# Mutating a minibinder against a thioredoxin domain-containing protein

The target is a thioredoxin domain-containing protein.

Target sequence: MTQTRRQFLKTTALATAAFCLAGSSLALAQTVDQDELVKPGPLGDKILGDENAPVTIVEYASMTCGHCANFHKRTYPELKADYIDTGKVRFIFREFPLDPVAAGAFMLARCAPADKYFEIVDIMFEQQRTWAFTDNPYQSMLDFSKQIGFTKESFEECLGNQGLLDAIDAVKNRGASEFGVNSTPTFFINGEKHSGALSIEEMGKLIDANL

Starting binder sequence: MKEKIIARIEEIEELFEEIEELLEELRELVEEGSEESLKEAKKVIREIAERSFAIDMLLLTIKQYIKQMEKEAKQ

Modelled complex:
């Protein structure tokens, strides 16, 4: 449990080495067991769209990942409007923090009212550069958190919650060990793995093939 | 509770060791002073800031455990 914050730093280095050594095995790990994939972790899943949609998309993302922010800026609005809100796609968003700052951001999103999670994630990606890459990310995140409804006291209560951090770490570790997630963003579209920030054209083709 | 606090302290001690190593790397990059080494130095500074953030979160956790111990001691 106490190794979670430290393990974010070590896991990043290890994943890079494994990726280089496992080049041929990456081709073999293109599809995962969908029934196992959609089982929720200890915090439950954050889900948009009709639970009976014919296509399920699972995204593993880090709040400090620039490619994740680009996907949420350039592709996600059309994905939501044309596929999620129309009942074609059930969208599951899963935490995969690549560093302690990303873990803190996910904790804040989870501490906020549950019905605000996706709105907060959208704002965090939109304003990523104001809180993620500053010279003092703790203070920048505190200042940012006041815009999304935190006080200094509720911010501190949230970020000191070891149980919440452990649960977010469990979501990440399951993505890495069970589903082969080693980069962000990673998508599973009805269990098929696709790495990288997909365009709406690429995403649409994959969705349409499963309708 | 005491065991949980001691475990957090040990995590902080490990992060300080990592920061010491990063500071030595930063010193070497700055002394070398090339455009490439200074670009790498900025990455090392970010790694230090990430570890500092982790320490801040661990201190918040320790504060919560101490508050719990204070409540139990008043009973």
């Amino acid at each position: 449990m106490t190794q979670t914050r430290r393990q974010f730093l070590k896991t990043t280095a290890l994943a890079t080495a494994a990726f280089c050594l496992a080049g041929s095995s990456l081709a073999l790990a293109q599809t995962v067991d969908q029934d196992e994939l959609v089982k929720p972790g200890p915090l439950g899943d954050k889900i948009l769209g009709d639970e009976n949609a014919p296509v399920t998309i699972v995204e593993y993302a880090s709040m400090t990942c620039g490619h994740c922010a680009n996907f949420h800026k350039r592709t996600y609005p059309e994905l939501k409007a044309d596929y999620i809100d129309t009942g074609k796609v059930r969208f599951i968003f899963r935490e995969f923090p690549l560093d302690p700052v990303a873990a803190g951001a996910f904790m804040l999103a989870r501490c906020a009212p549950a019905d605000k999670y996706f709105e907060i994630v959208d704002i965090m990606f939109e304003q990523q550069r104001t809180w993620a890459f500053t010279d003092n990310p703790y203070q920048s995140m505190l200042d940012f958190s006041k815009q999304i409804g935190f006080t200094k006291e509720s911010f501190e209560e949230c970020l000191g919650n070891q149980g919440l951090l452990d649960a977010i770490d469990a979501v990440k570790n399951r993505g890495a060990s069970e589903f082969g997630v080693n980069s962000t963003p990673t998508f599973f579209i009805n269990g098929e793995k696709h790495s990288g920030a997909l365009s709406i054209e690429e995403m649409g083709k994959l969705i349409d093939a499963n309708l | 509770m005491k065991e949980k606090i001691i475990a957090r302290i040990e995590e902080i001690e490990e992060l300080f060791e990592e920061i010491e190593e990063l500071l030595e790397e930063l010193r070497e990059l700055v002394e070398e002073g090339s455009e490439e080494s200074l670009k790498e130095a900025k990455k090392v500074i970010r790694e230090i800031a990430e570890r500092s953030f982790a320490i801040d979160m661990l201190l918040l956790t320790i504060k919560q455990y101490i508050k719990q111990m204070e409540k139990e001691a008043k009973q």

All structures and binding outcomes here are computed predictions, and none comes from an assay.

## Mutant 1: E11K+L15I+D56I

If we introduce E11K+L15I+D56I into the starting design, what we see is looser predicted binding. Binder positions 11 and 15, on helix 1, make no steady contact with the target before or after. On helix 2, I56 rests against the target's Y138 as D56 does, but without the negative charge.

Elsewhere, the binder's R8 and T61 gain hydrogen bonds to target Q162, and its F53 reaches target L159. These gains do not explain the decline, and we cannot assign it to any one mutation. The starting design remains the current lead.

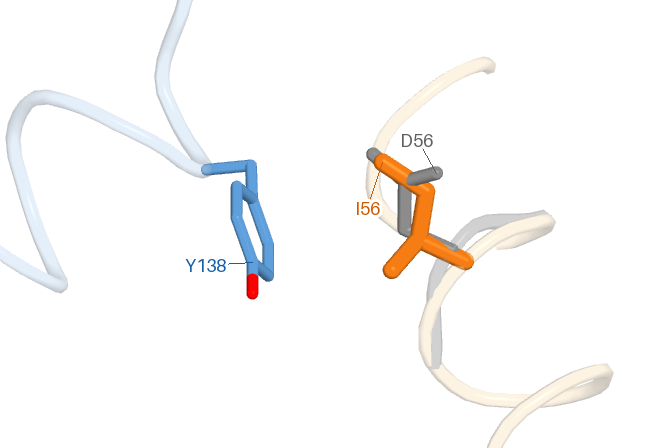
D56I beside target Y138, with the old side chain in gray, the new one in orange and the target residue in blue. These views use one predicted model apiece and draw its polar contacts as dashes; a bond that most other predictions lack is treated as absent in the text.

## Mutant 2: I55V

In silico, I55V should leave affinity for the target about the same. Valine keeps isoleucine's branched, hydrophobic character with one carbon fewer. Neither has a steady target contact from this spot on helix 2, which probably explains why the trim matters so little. We keep I55.

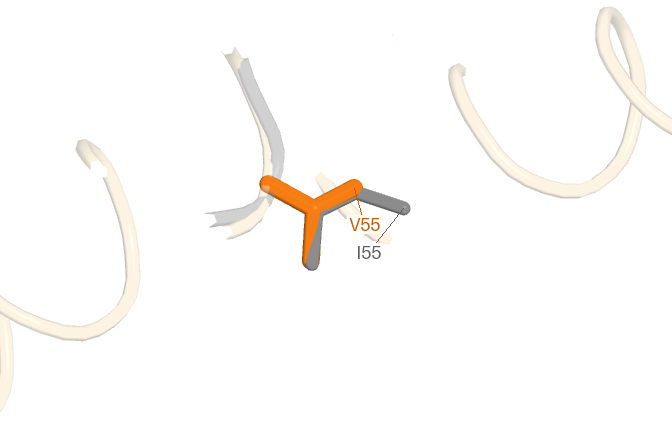
I55V, with no target residue close enough to be drawn.

## Mutant 3: E13I

For E13I, the affinity forecast is essentially flat. An acid on binder helix 1 becomes a hydrophobic residue, a considerable chemical change, but neither side chain engages the target. The current lead is unchanged.

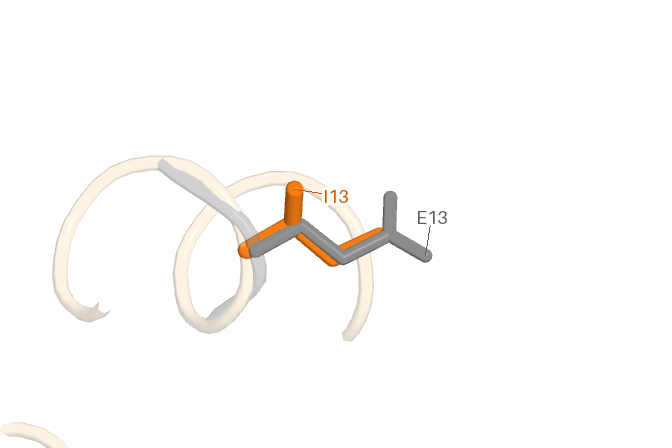
The E13I site, with no target residue within drawing range.

## Mutant 4: F53L

Swapped into the current lead, F53L severely impairs predicted binding. The binder's F53, on helix 2, nestles among target P100, V101, G104, P137, Y138 and M141, a largely nonpolar patch formed by helical residues. Glycine has no side chain, so G104 plausibly leaves room for a broad ring.

With leucine, the binder has no reliably modelled position on the target, so there are no new contacts to read. We can infer that hydrophobicity alone is insufficient and that the patch suits the size and flat shape of phenylalanine. F53 stays.

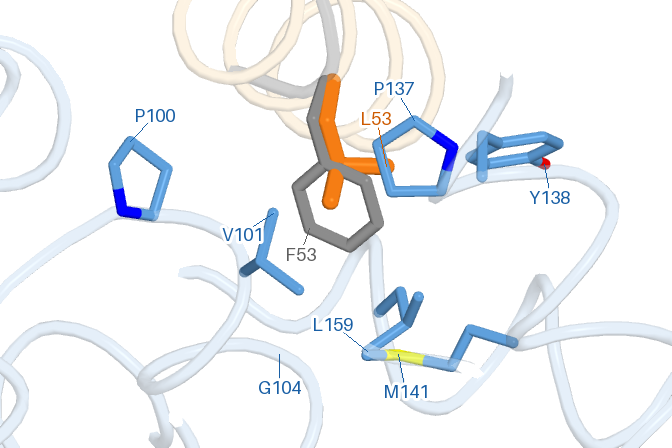
F53L laid onto the earlier design's pose, among target P100, V101, G104, P137, Y138, M141 and L159.

## Mutant 5: D56E+L59K+K67R

Predicted binding with D56E+L59K+K67R improves. All three mutations lie on binder helix 2. E56 keeps the contact with target Y138, now through an acid one methylene longer, while position 59 has no steady partner as leucine or lysine. R67 forms a salt bridge with target E157 that K67 does not make.

Arginine's long reach and broad charged group suit pairing with a carboxylate, so the bridge is a plausible contributor. However, the binder also shifts on the target, and no mutation is tested alone. We carry all three forward in the new current lead.

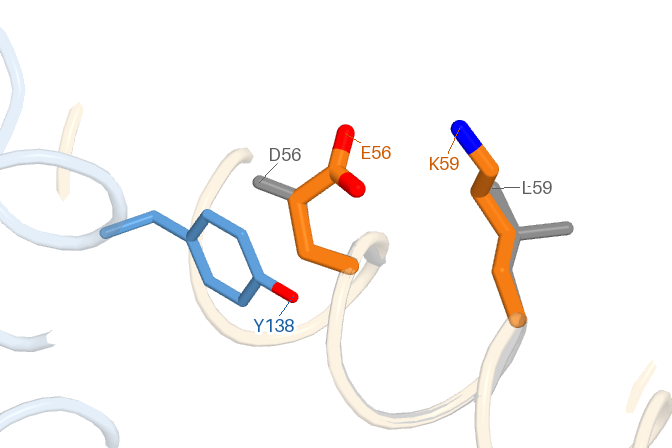
D56E and L59K, shown with target Y138.

## Mutant 6: E18A

Probably, E18A leaves the binder holding the target about as tightly, according to the prediction. Alanine favors helices, and it replaces a helix 1 glutamate that has no steady target contact. It makes none of its own, so little appears to be lost or gained. The current lead keeps E18.

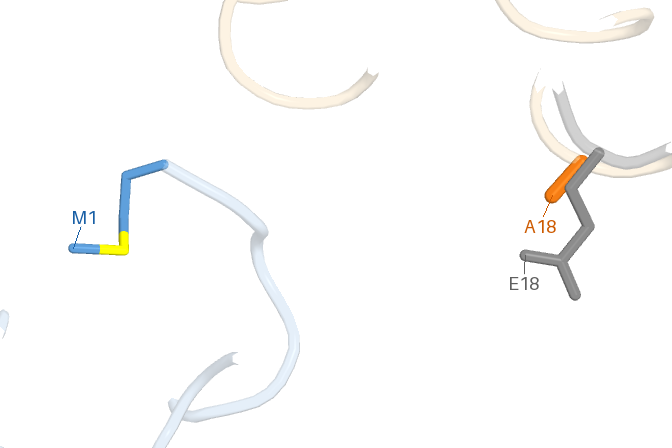
E18A, shown with target M1.

## Mutant 7: M57H

If we introduce M57H, what we expect is much looser binding. In the current lead, M57 on helix 2 lies against target P100, a flexible nonpolar chain on a nonpolar ring. Histidine gives this up, instead hydrogen bonding to the backbone of target L159 and touching target L165. The binder's T61 gains a hydrogen bond to target Q162, but its R67 loses the bridge to E157.

A stiffer, more polar side chain seems to fit poorly here, with effects farther along the helix. Notice that new hydrogen bonds need not make up for the contacts they displace. We retain M57.

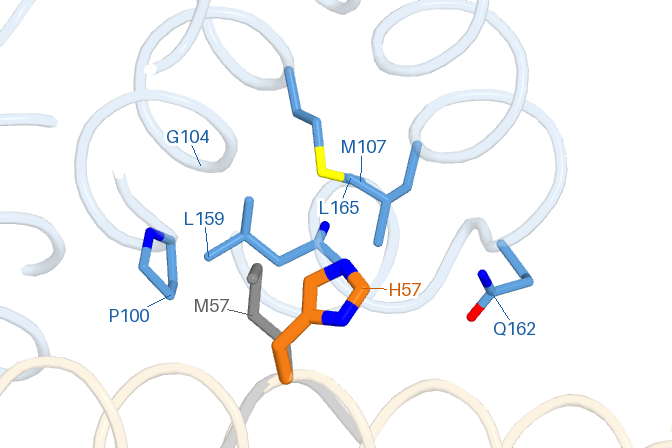
M57H with target P100, G104, M107, L159, Q162 and L165.

## Mutant 8: E13I

In silico, E13I should sharply lower affinity when made in the current lead, which now carries D56E+L59K+K67R. Binder position 13 still has no steady target contact with either residue, yet the binder docks differently. Local contacts do not explain this. Since the same mutation is neutral in the starting design, its predicted effect seems to depend on the surrounding sequence. E13 stays.

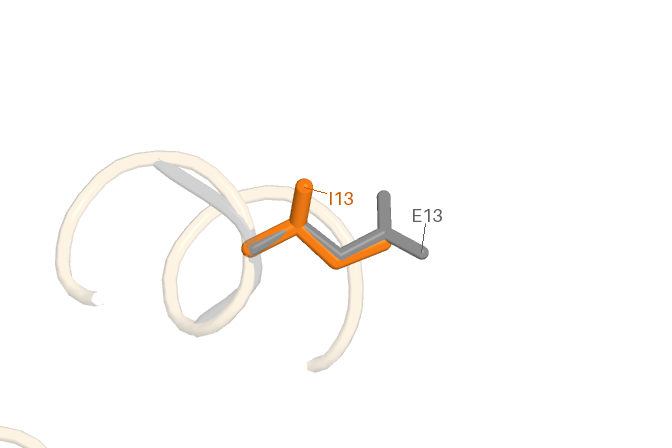
E13I with the old binder laid onto the new pose and no target residue near enough to draw.

## Mutant 9: I45K

For I45K, the affinity forecast points up. I45, on binder helix 2, has no steady target contact, whereas K45 forms a salt bridge with D135 in a target loop. Lysine's long, flexible chain can carry a positive charge to an acid that isoleucine cannot pair with.

Because this is a single mutation, the gain belongs to it, and the new bridge is the likely reason. I45K joins the current lead.

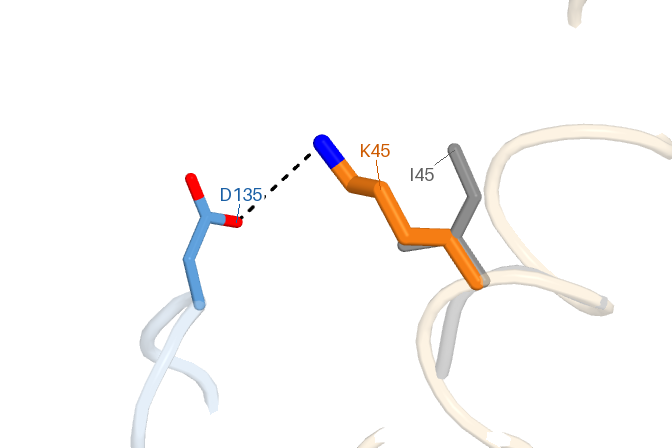
I45K beside target D135.

## Mutant 10: F53M+L60F+K63R

Swapped into the current lead, F53M+L60F+K63R greatly weakens modelled binding, and the binder adopts another pose. All three sites are on helix 2. M53 loses the patch that phenylalanine occupies and touches target A103 instead. L60 lies against target Y138, E156 and L159, but the bulkier F60 ends up at D99 and P100. K63 grazes target E156, while R63 has no steady partner.

Changing two central hydrophobic residues together probably spoils the fit, though this mutant cannot apportion the damage. None of the three is kept.

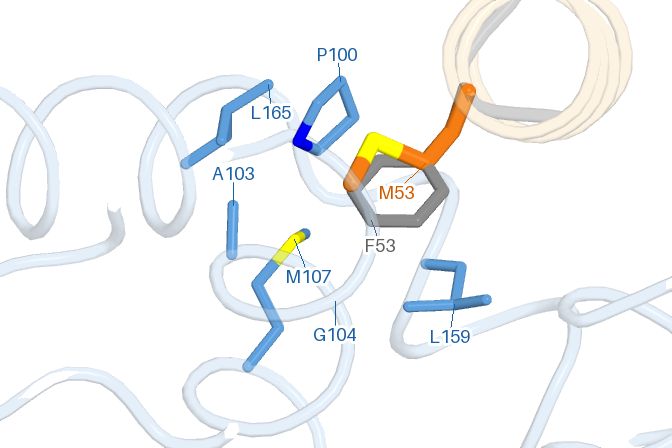
F53M with the old binder laid onto the new pose, shown with target P100, A103, G104, M107, L159 and L165.

## Mutant 11: E13I+S52K+Y65L

Predicted binding with E13I+S52K+Y65L worsens markedly, and the pose shifts. Binder positions 13, on helix 1, and 52, on helix 2, have no steady target contact before or after. Farther along helix 2, Y65 brushes target Q162, and leucine loses that touch.

So small a loss hardly explains the result. E13I is a suspect, given mutant 8, but it is not isolated here. The current lead stands.

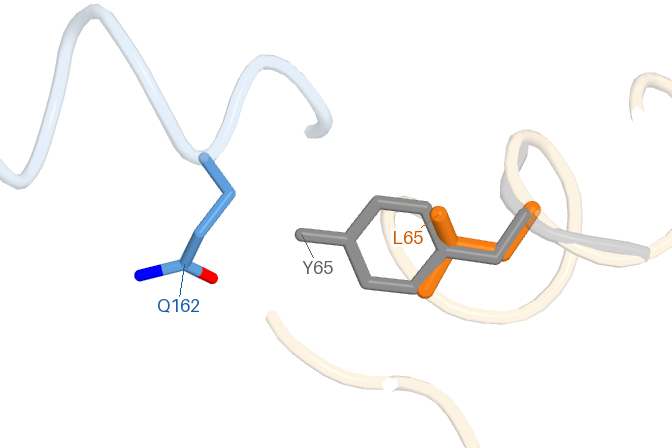
Y65L near target Q162.

## Mutant 12: E50L

Probably, E50L leaves the binder holding the target far less tightly, as modelled. E50, on helix 2, rests against D99 in a target loop. Like charges repel, so removing one might look helpful. Yet the binder docks differently, with L50 on target Y138, E156 and L159, the surface that L60 covers in the current lead.

One reading is that the added leucine creates a competing hydrophobic contact, whereas glutamate discourages that arrangement. We keep E50.

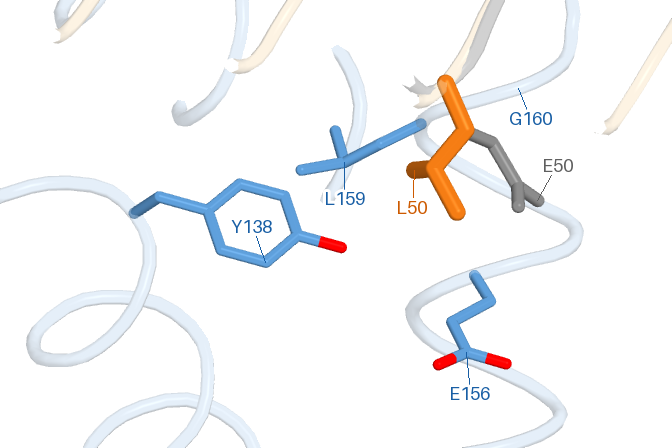
E50L with the old binder laid onto the new pose, shown with target Y138, E156, L159 and G160.

## Mutant 13: Y65Q

If we introduce Y65Q, what we see is roughly steady predicted binding. Glutamine removes the aromatic ring from this helix 2 position, along with its faint contact with target Q162. That contact therefore seems dispensable, and its loss is an unlikely explanation for mutant 11. With no clear gain, Y65 stays.

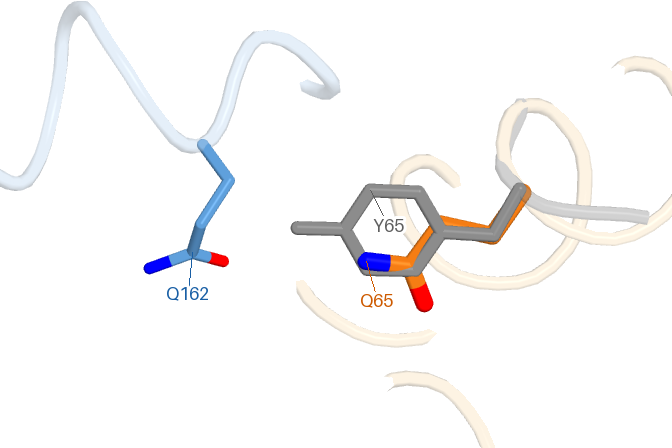
Y65Q near target Q162.

## Mutant 14: E70I

In silico, E70I should reduce affinity considerably. Position 70, late in binder helix 2, has no steady target contact with either side chain, but the binder settles in a different pose. The contacts offer no explanation. As with E13I in mutant 8, an acid away from the interface becomes isoleucine, so altered surface charge or helix preference may be involved. The mutation is dropped.

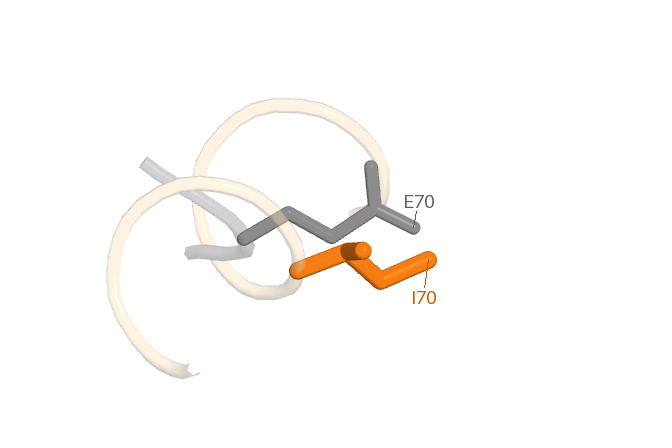
E70I with the old binder laid onto the new pose and no target residue close enough to show.

## Mutant 15: F53M

For F53M alone, the affinity forecast falls steeply. The binder changes pose, and M53 touches target L165 instead of the patch around P100 and Y138. Methionine is hydrophobic but narrow and flexible, and like leucine it appears unable to stand in for the ring. This mutation is enough for a large predicted loss, which leaves the effects of L60F and K63R in mutant 10 unresolved. We retain F53.

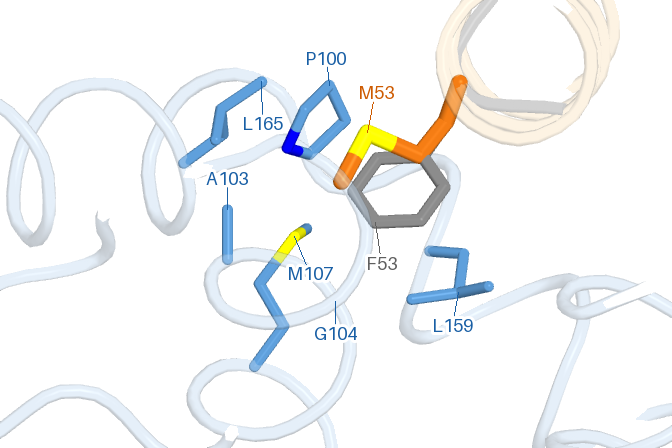
F53M on its own, with the old binder laid onto the new pose and target P100, A103, G104, M107, L159 and L165 drawn.

## Mutant 16: E50L+R51K+M69Y

Swapped into the current lead, E50L+R51K+M69Y strongly impairs predicted binding. In a changed pose, binder position 50 again leaves target D99 for Y138, E156 and L159. Positions 51 and 69, also on helix 2, have no steady target contacts before or after. The resemblance to mutant 12 suggests that E50L drives the loss and that its companions do not rescue it. None is carried forward.

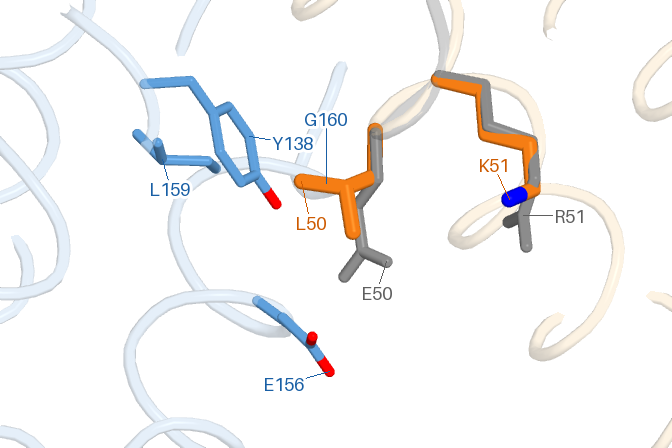
E50L and R51K with the old binder laid onto the new pose, shown with target Y138, E156, L159 and G160.

## The best design: I45K+D56E+L59K+K67R

Mutant 9 is the best design overall. It is predicted to bind far better than the starting design, with a confidently modelled interface.

Final binder sequence: MKEKIIARIEEIEELFEEIEELLEELRELVEEGSEESLKEAKKVKREIAERSFAIEMLKLTIKQYIRQMEKEAKQ

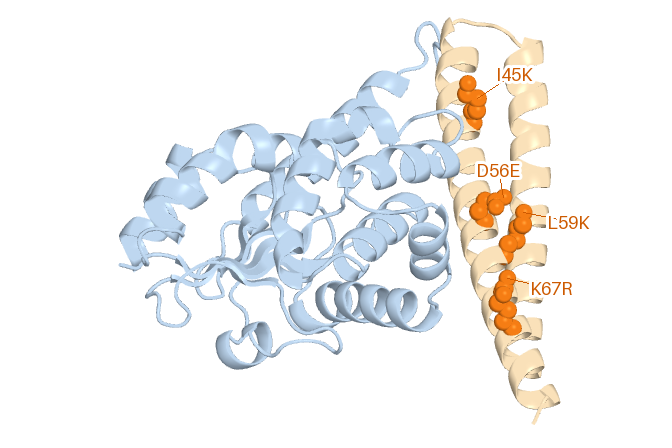
The whole final complex, with the target in pale blue, the binder in pale orange and side chains that differ from the start as orange spheres.

## What the target wants from a binder

The predictions favor an interface carried by binder helix 2 and centered on phenylalanine at 53, whose ring sits among target P100, V101, G104, P137, Y138 and M141. Nonpolar side chains surround it: A49 on target P137, A54 and M57 on P100, and L60 on Y138, E156 and L159. Of these, only M57 is tested alone, and methionine is preferred to histidine.

Around this core, the models favor polar and charged residues. Lysine at 45, paired with target D135, is the clearest single gain. Binder R46 and E56 lie against target F133 and Y138 respectively, and R8 from helix 1 meets Q162. Binder T61 and Q64 hydrogen bond to the target backbone at G160 and E157. E56, K59 and R67 are favored as a group, although the R67 bridge to E157 is not among the final model's contacts.

The predictions argue against leucine or methionine at 53, histidine at 57, and leucine at 50, despite the like charges of binder E50 and target D99. They also disfavor isoleucine at 70 and, in the improved binder, at 13, so even a position with no target contact is not automatically free to change.